Interviewer: A lysine stands out on a target helix otherwise rich in glutamates. The target is a bacterial polymerase beta nucleotidyltransferase domain-containing protein, and the binder is a nanobody, numbered sequentially.

Target: MPFGLPPKIIDAIQAYFKQYPEVECVKVYGSRAMGTEKPGSDIDLAIFSNQDKTILVGKILGELEELSTPYLFDVTDYAKIEHPPLKDHIDRVGKIIYKKK

Starting nanobody: QVQLVESGGGLVQAGGSLRLSCAASGYTDSITVMGWFRQAPGKEREGVAAMTSKRGRTLYADSVKGRFTISRDKGKNTVYLQMDSLKPEDTATYYCAAQARGSPKLTYDHWGQGTQVTVSS

Modelled complex:
């Protein structure tokens, strides 16, 4: 199972982001990208946009919570990361879960 | 339609506290997130804090973590921003914002008129 997630959950995440042309790709990072996750681990998502405007991560988080899943999400706008270790982590281990066609 | 009304702004000394309120009315069942933004003169509007409707997850700008707290009433239609340890840099117009389910854009749909917070040194 990619990221330790059921296929239905991966499909729901992909379908959610497909509705937003601003989103170029989404990467999973953290334990689920490293393969060290526990069953209850959060789904850590980094949002990549080719827009020059800020992605509103609160909207994405609120809408992802409307998916009927047992998982908690964390959402980060990659372009707005000001913490170098987090950015380096995403660069090293981040794996694509969604890419705009 | 959703309407948002802010209150609680004012003038305060550095180190002081204020509490902002935002009451939502209208089709509030569709709201997925409510939050606070601020804009100082000559600066871009920036996110301050947000709370998701379903799980109550909170998000904070790094500049306010540990000083500001977002909360809501039991009805979930009013959110509050408790602002402690205020600094002159916090001086801005504070806006309440809400996003309704089904919006096709990554923007907040609904905005209040804003309330001024001025922190004197």
């Amino acid at each position: 199972m990619p990221f330790g997630l059921p296929p239905k959950i991966i499909d729901a995440i992909q379908a959610y982001f497909k509705q937003y042309p601003e989103v170029e790709c989404v990467k999973v990072y953290g334990s689920r990208a490293m393969g060290t996750e526990k069953p209850g681990s959060d789904i850590d998502l980094a949002i990549f946009s080719n827009q020059d405007k800020t992605i509103l991560v609160g909207k994405i988080l609120g809408e992802l919570e409307e998916l009927s899943t047992p998982y908690l999400f964390d959402v980060t706008d990659y372009a707005k990361i000001e913490h170098p270790p987090l950015k380096d982590h995403i660069d090293r281990v981040g794996k694509i879960i969604y890419k705009k066609k | 339609q959703v309407q948002l009304v802010e209150s609680g702004g004012g003038l305060v000394q550095a180190g002081g506290s204020l509490r902002l309120s935002c009451a939502a009315s209208g089709y509030t069942d569709s709201i997925t997130v409510m939050g606070w933004f601020r804009q100082a003169p000559g600066k871009e509007r920036e996110g301050v804090a947000a709370m998701t409707s379903k799980r109550g997850r909170t998000l904070y700008a790094d500049s306010v973590k540990g000083r500001f707290t977002i909360s809501r009433d039991k009805g979930k239609n009013t959110v509050y921003l408790q602002m402690d340890s205020l600094k002159p840099e916090d001086t801005a117009t504070y806006y309440c914002a809400a996003q309704a389910r089904g919006s096709p854009k990554l923007t907040y749909d609904h905005w209040g008129q804003g309330t001024q917070v001025t922190v004197s040194s």

How do they meet?

Designer: Everything said here about structures and binding comes from computational prediction, not measurement. That lysine, target Lys59, faces CDR3, while CDR1 and CDR2 reach the helix's glutamates.

Interviewer: The first trial is Lys54Arg, in CDR2. What happens?

Designer: Predicted binding is essentially unchanged. Lysine rests against target Glu65; arginine adds a hydrogen bond to its backbone and a salt bridge to Glu66, without evident benefit. The starting design remains the current lead.

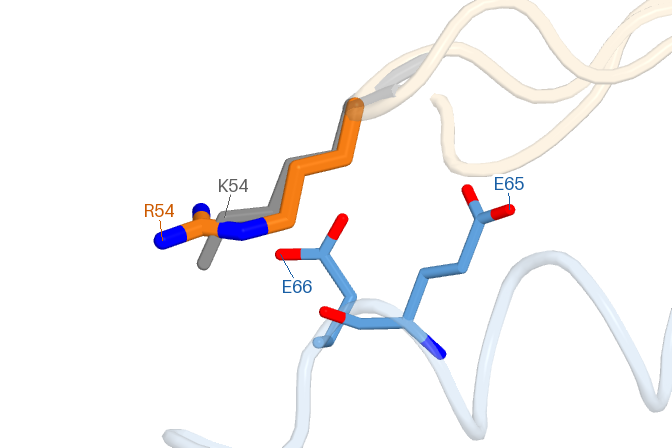
Lys54Arg beside target Glu65 and Glu66, with the old side chain gray, the new orange and target residues blue. Here and below, any dashes link polar atoms that lie close in one sampled model; the discussion ignores those that don't recur across predictions.

Interviewer: And Leu59Tyr, also in CDR2?

Designer: It is predicted to diminish binding. Leucine touches target Val57 and Leu61, tyrosine only Val57, and binder Arg57 loses its salt bridge to target Asp74. The ring may fit this hydrophobic patch poorly.

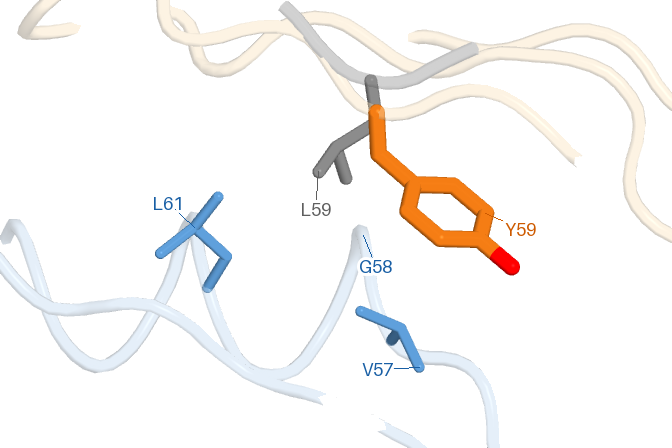
Leu59Tyr with target Val57, Gly58 and Leu61.

Interviewer: What about Gly56Ser+Arg57Lys in CDR2, with Leu106Asn in CDR3?

Designer: That set is predicted to be very harmful, and no reliable binding pose emerges. Gly56 has no stable contact, but Arg57 normally bonds to target Asp74 and the Phe73 backbone, and Leu106 nestles among target Tyr20, Glu22, Lys59 and Ile60. Shorter reach or added polarity could be responsible.

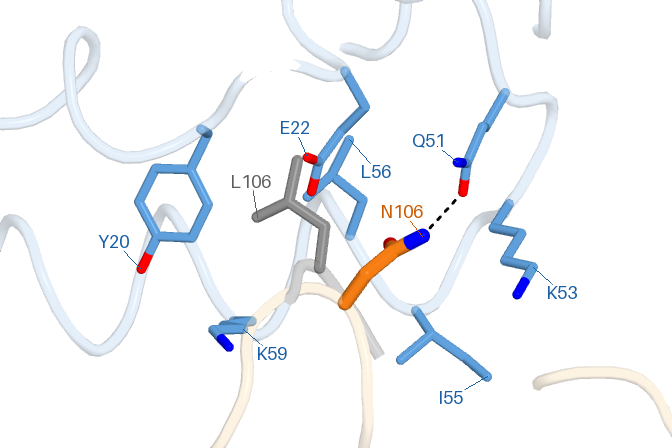
Leu106Asn with target Tyr20, Glu22, Ile55, Leu56 and Lys59.

Interviewer: Next, Thr52Lys+Gly102Asp, in CDR2 and CDR3?

Designer: These are predicted to diminish binding sharply, leaving the pose uncertain. Thr52 lies against target Leu61 and Gly62 and hydrogen-bonds to Glu65, so lysine may be too long. Gly102 grazes target Glu63, which could repel aspartate.

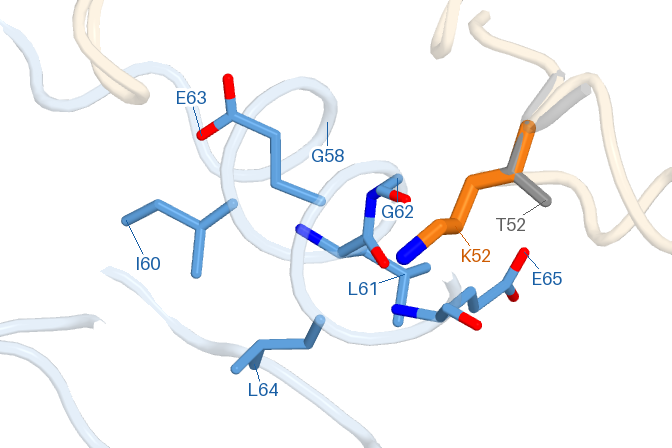
Thr52Lys, overlaid on the earlier pose, near target Leu61, Gly62 and Glu65.

Interviewer: How does Thr32Ile+Arg55Tyr+Gln99Asp fare, with a mutation in each CDR?

Designer: It is predicted to boost binding and becomes the current lead. Ile32 keeps threonine's contacts with target Glu63 and Glu66, and Tyr55 keeps arginine's with Glu65 and Leu72. Asp99 adds a salt bridge to target Lys59, though it sits near negatively charged Glu63. Elsewhere, binder Lys54 bonds to target Ser68, and framework Asp62 to the target's Glu82 backbone. No single mutation can take the credit.

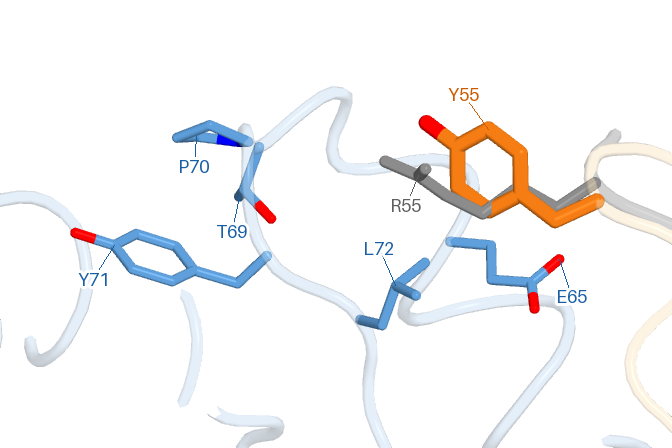
Arg55Tyr with target Glu65, Tyr71 and Leu72.

Interviewer: Then Thr52Arg+Arg57His in CDR2, with Arg101Thr in CDR3?

Designer: Severe harm is predicted, with no dependable pose. The mutations remove the arginines that pair with target Asp74 and Glu66, and again put a long side chain where threonine fits against the helix. Any of these could matter.

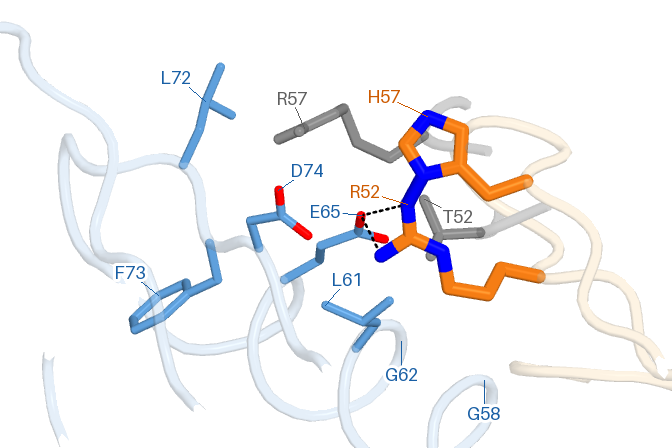
Thr52Arg+Arg57His with target Gly62, Glu65, Phe73 and Asp74.

Interviewer: What of Arg57Met+Leu106Val+Tyr108Leu, across CDR2 and CDR3?

Designer: They are predicted to diminish binding greatly. Methionine touches target Leu61 but cannot make arginine's bonds to Phe73 and Asp74. The shorter Val106 retains target Tyr20 and Glu22 but loses Lys59 and Ile60, while Leu108 still meets target Leu56. The losses at 57 and 106 are plausible causes.

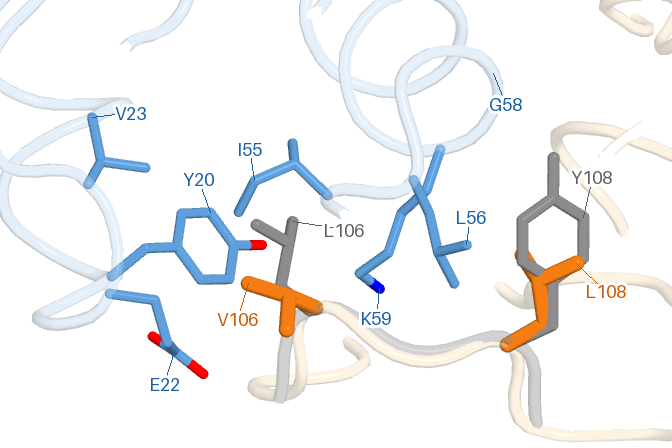
Leu106Val+Tyr108Leu with target Tyr20, Glu22, Leu56 and Lys59.

Interviewer: And Thr107Lys, in CDR3?

Designer: It is predicted to be harmless, with no gain, so the current lead stays. Either residue only brushes target Leu56 and Lys59. Binder Arg57's salt bridge also disappears, so that bond alone may not be decisive.

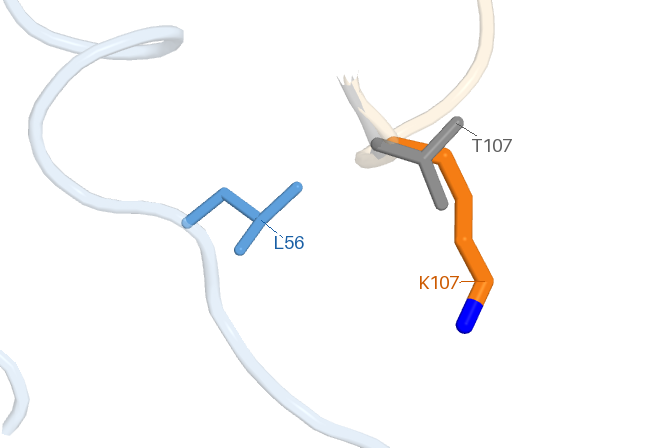
Thr107Lys near target Leu56.

Interviewer: What does Leu59Phe do in CDR2?

Designer: This mutation is predicted to be harmful. Like tyrosine, phenylalanine keeps target Val57 and loses Leu61, and binder Tyr55's backbone bond to target Glu65 goes too. That suggests ring shape, more than tyrosine's hydroxyl, is the difficulty.

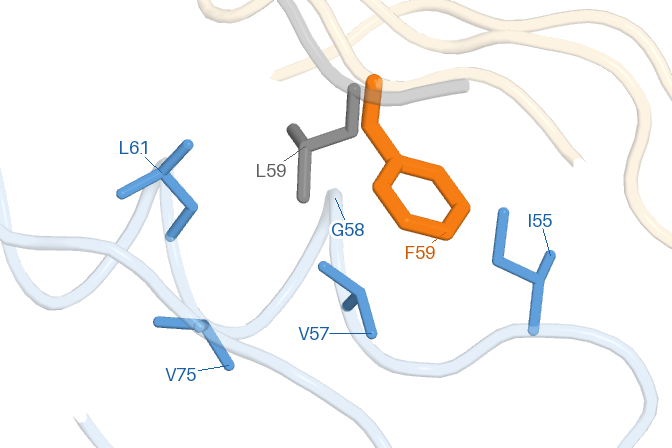
Leu59Phe with target Val57, Gly58 and Leu61.

Interviewer: Ser103His, in CDR3?

Designer: Predicted binding holds about level, and it isn't adopted. Serine hydrogen-bonds to target Lys59, and histidine does so through its backbone, which may explain the tolerance.

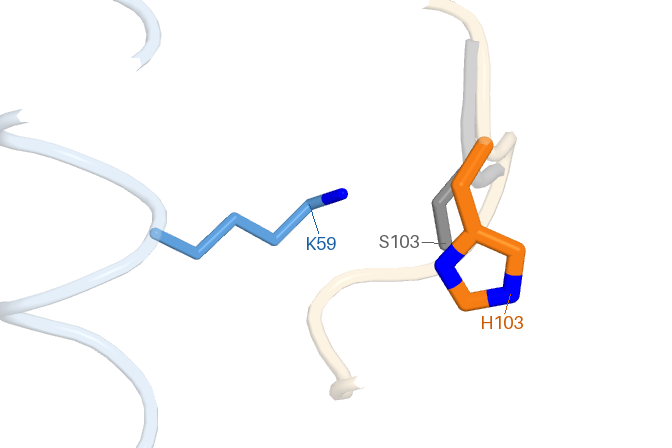
Ser103His beside target Lys59.

Interviewer: And nearby Lys105Gly?

Designer: It is predicted to be neutral, leaving the current lead in place. The bond to target Lys59 comes from the backbone, so glycine keeps it, and the backbones of binder Ser103 and Pro104 join in.

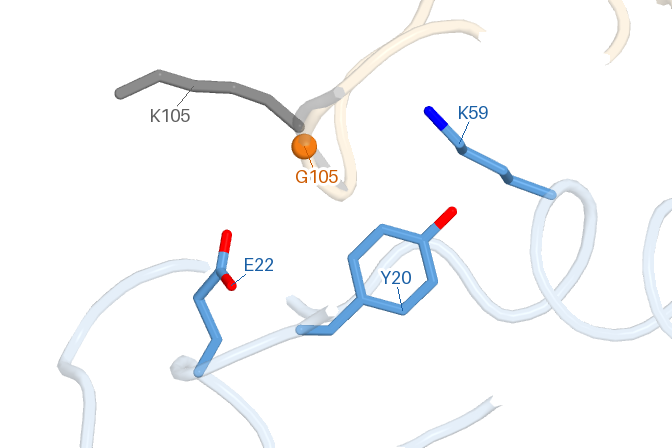
Lys105Gly with target Tyr20, Glu22 and Lys59.

Interviewer: What about Lys54Arg+Asp99Ala, in CDR2 and CDR3?

Designer: The pair is predicted to be helpful, and both carry forward. Arg54 trades lysine's bond to target Ser68 for one to the Glu65 backbone. Ala99 still touches target Lys59, shedding both the salt bridge and the like charge near Glu63. Relieved repulsion may help, since Lys54Arg alone made little difference, but that was in another background.

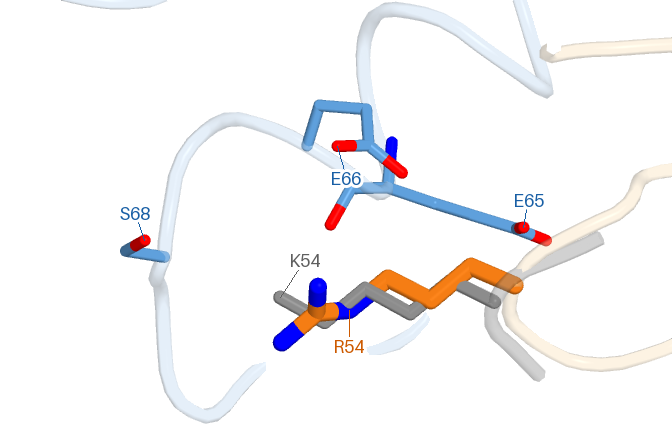
Lys54Arg with target Glu65, Glu66 and Ser68.

Interviewer: Now Val33Leu, in CDR1?

Designer: A boost to binding is predicted, making this the current lead. Valine touches target Gly58 and Lys59; the longer leucine keeps Gly58 and reaches Leu56 instead, plausibly improving hydrophobic contact. Binder Ile32 picks up target Lys59, while binder Leu59 shifts from target Val57 and Leu61 to Gly58.

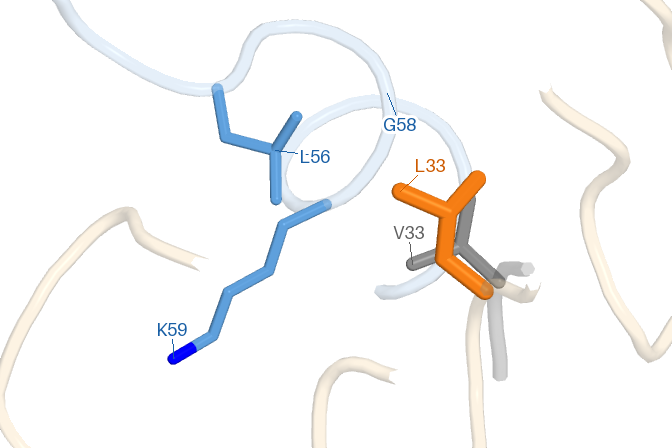
Val33Leu with target Leu56, Gly58 and Lys59.

Interviewer: How about Leu33Phe+Tyr55Arg+Pro104Asp, spanning the CDRs?

Designer: Together they are predicted to be very harmful. Phe33 still meets target Leu56 and Gly58, Arg55 still meets Glu65 and Leu72, and position 104 remains marginal, so these contacts don't explain it. Elsewhere, binder Arg57 loses target Leu61, and binder Leu59 loses target Gly58.

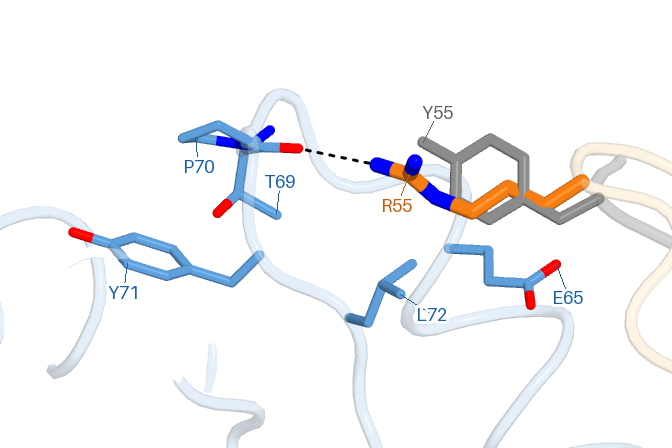
Tyr55Arg with target Glu65, Tyr71 and Leu72.

Interviewer: And Leu59Val+Gly102Val, in CDR2 and CDR3?

Designer: They are predicted to diminish binding substantially. Val59 only skims target Gly58, which leucine contacts, and Val102 loses glycine's backbone bond to target Glu63. Valine may be too short at 59, too constraining at 102, or both.

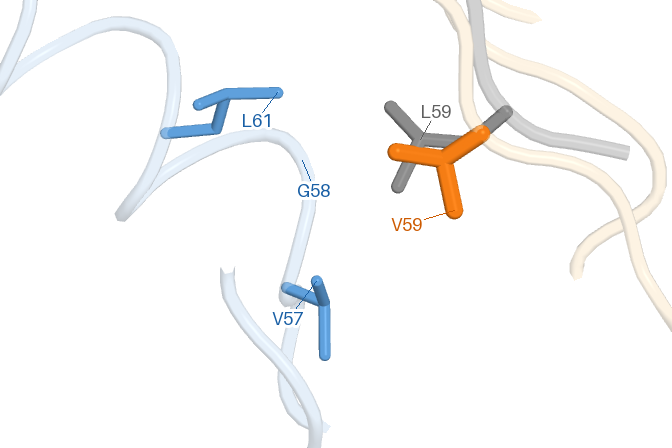
Leu59Val with target Val57, Gly58 and Leu61.

Interviewer: What does Arg54Val+Tyr55Leu in CDR2 do, with Tyr108Arg in CDR3?

Designer: That combination is predicted to be strongly harmful. Val54 largely withdraws from target Glu65 and Glu66, Leu55 keeps Glu65 but loses Leu72, and Arg108 gives up tyrosine's contact with target Leu56. The thinner coverage probably matters, though the effects can't be separated.

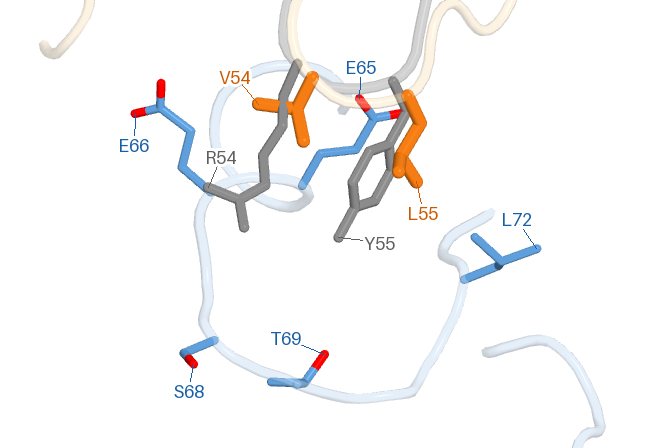
Arg54Val+Tyr55Leu with target Glu65, Glu66 and Leu72.

Interviewer: Which design comes out best?

Designer: The one carrying Thr32Ile+Val33Leu+Lys54Arg+Arg55Tyr+Gln99Ala, predicted to bind far better than the start, with a confidently modelled interface.

Final nanobody: QVQLVESGGGLVQAGGSLRLSCAASGYTDSIILMGWFRQAPGKEREGVAAMTSRYGRTLYADSVKGRFTISRDKGKNTVYLQMDSLKPEDTATYYCAAAARGSPKLTYDHWGQGTQVTVSS

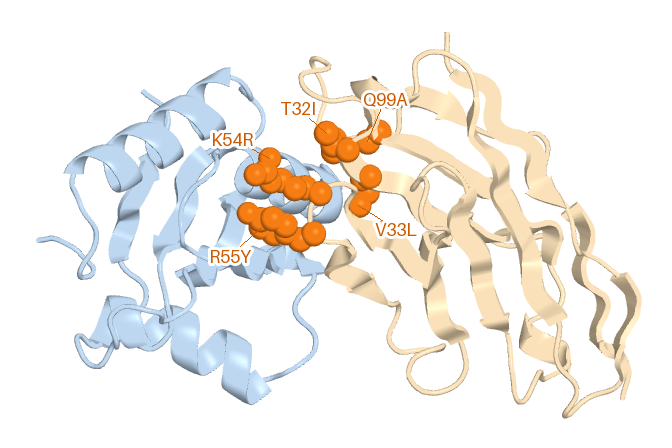
The final complex, with the target pale blue, the binder pale orange and side chains differing from the start as orange spheres.

Interviewer: So what does this target want?

Designer: The predictions favor hydrophobic side chains of the right shape: binder Leu33 and Tyr108 at target Leu56, binder Leu59 over target Gly58, and binder Leu106 between target Tyr20 and Ile60. They favor binder Arg54, Arg57 and Arg101 facing the target's acidic Glu65, Asp74 and Glu66, with compact Thr52 and Gly102 against the helix. Binder Ile32, Tyr55 and Ala99 belong to the preferred design, although their individual contributions remain uncertain.

Target Lys59 is held largely by the CDR3 backbone, and binder positions 103, 105 and 107 each tolerate a substitution. The predictions argue against aromatic rings at binder position 59 and, more tentatively because those mutations came in groups, against long side chains at 52, replacing Arg57 or Gly102, and a shorter or polar residue at 106.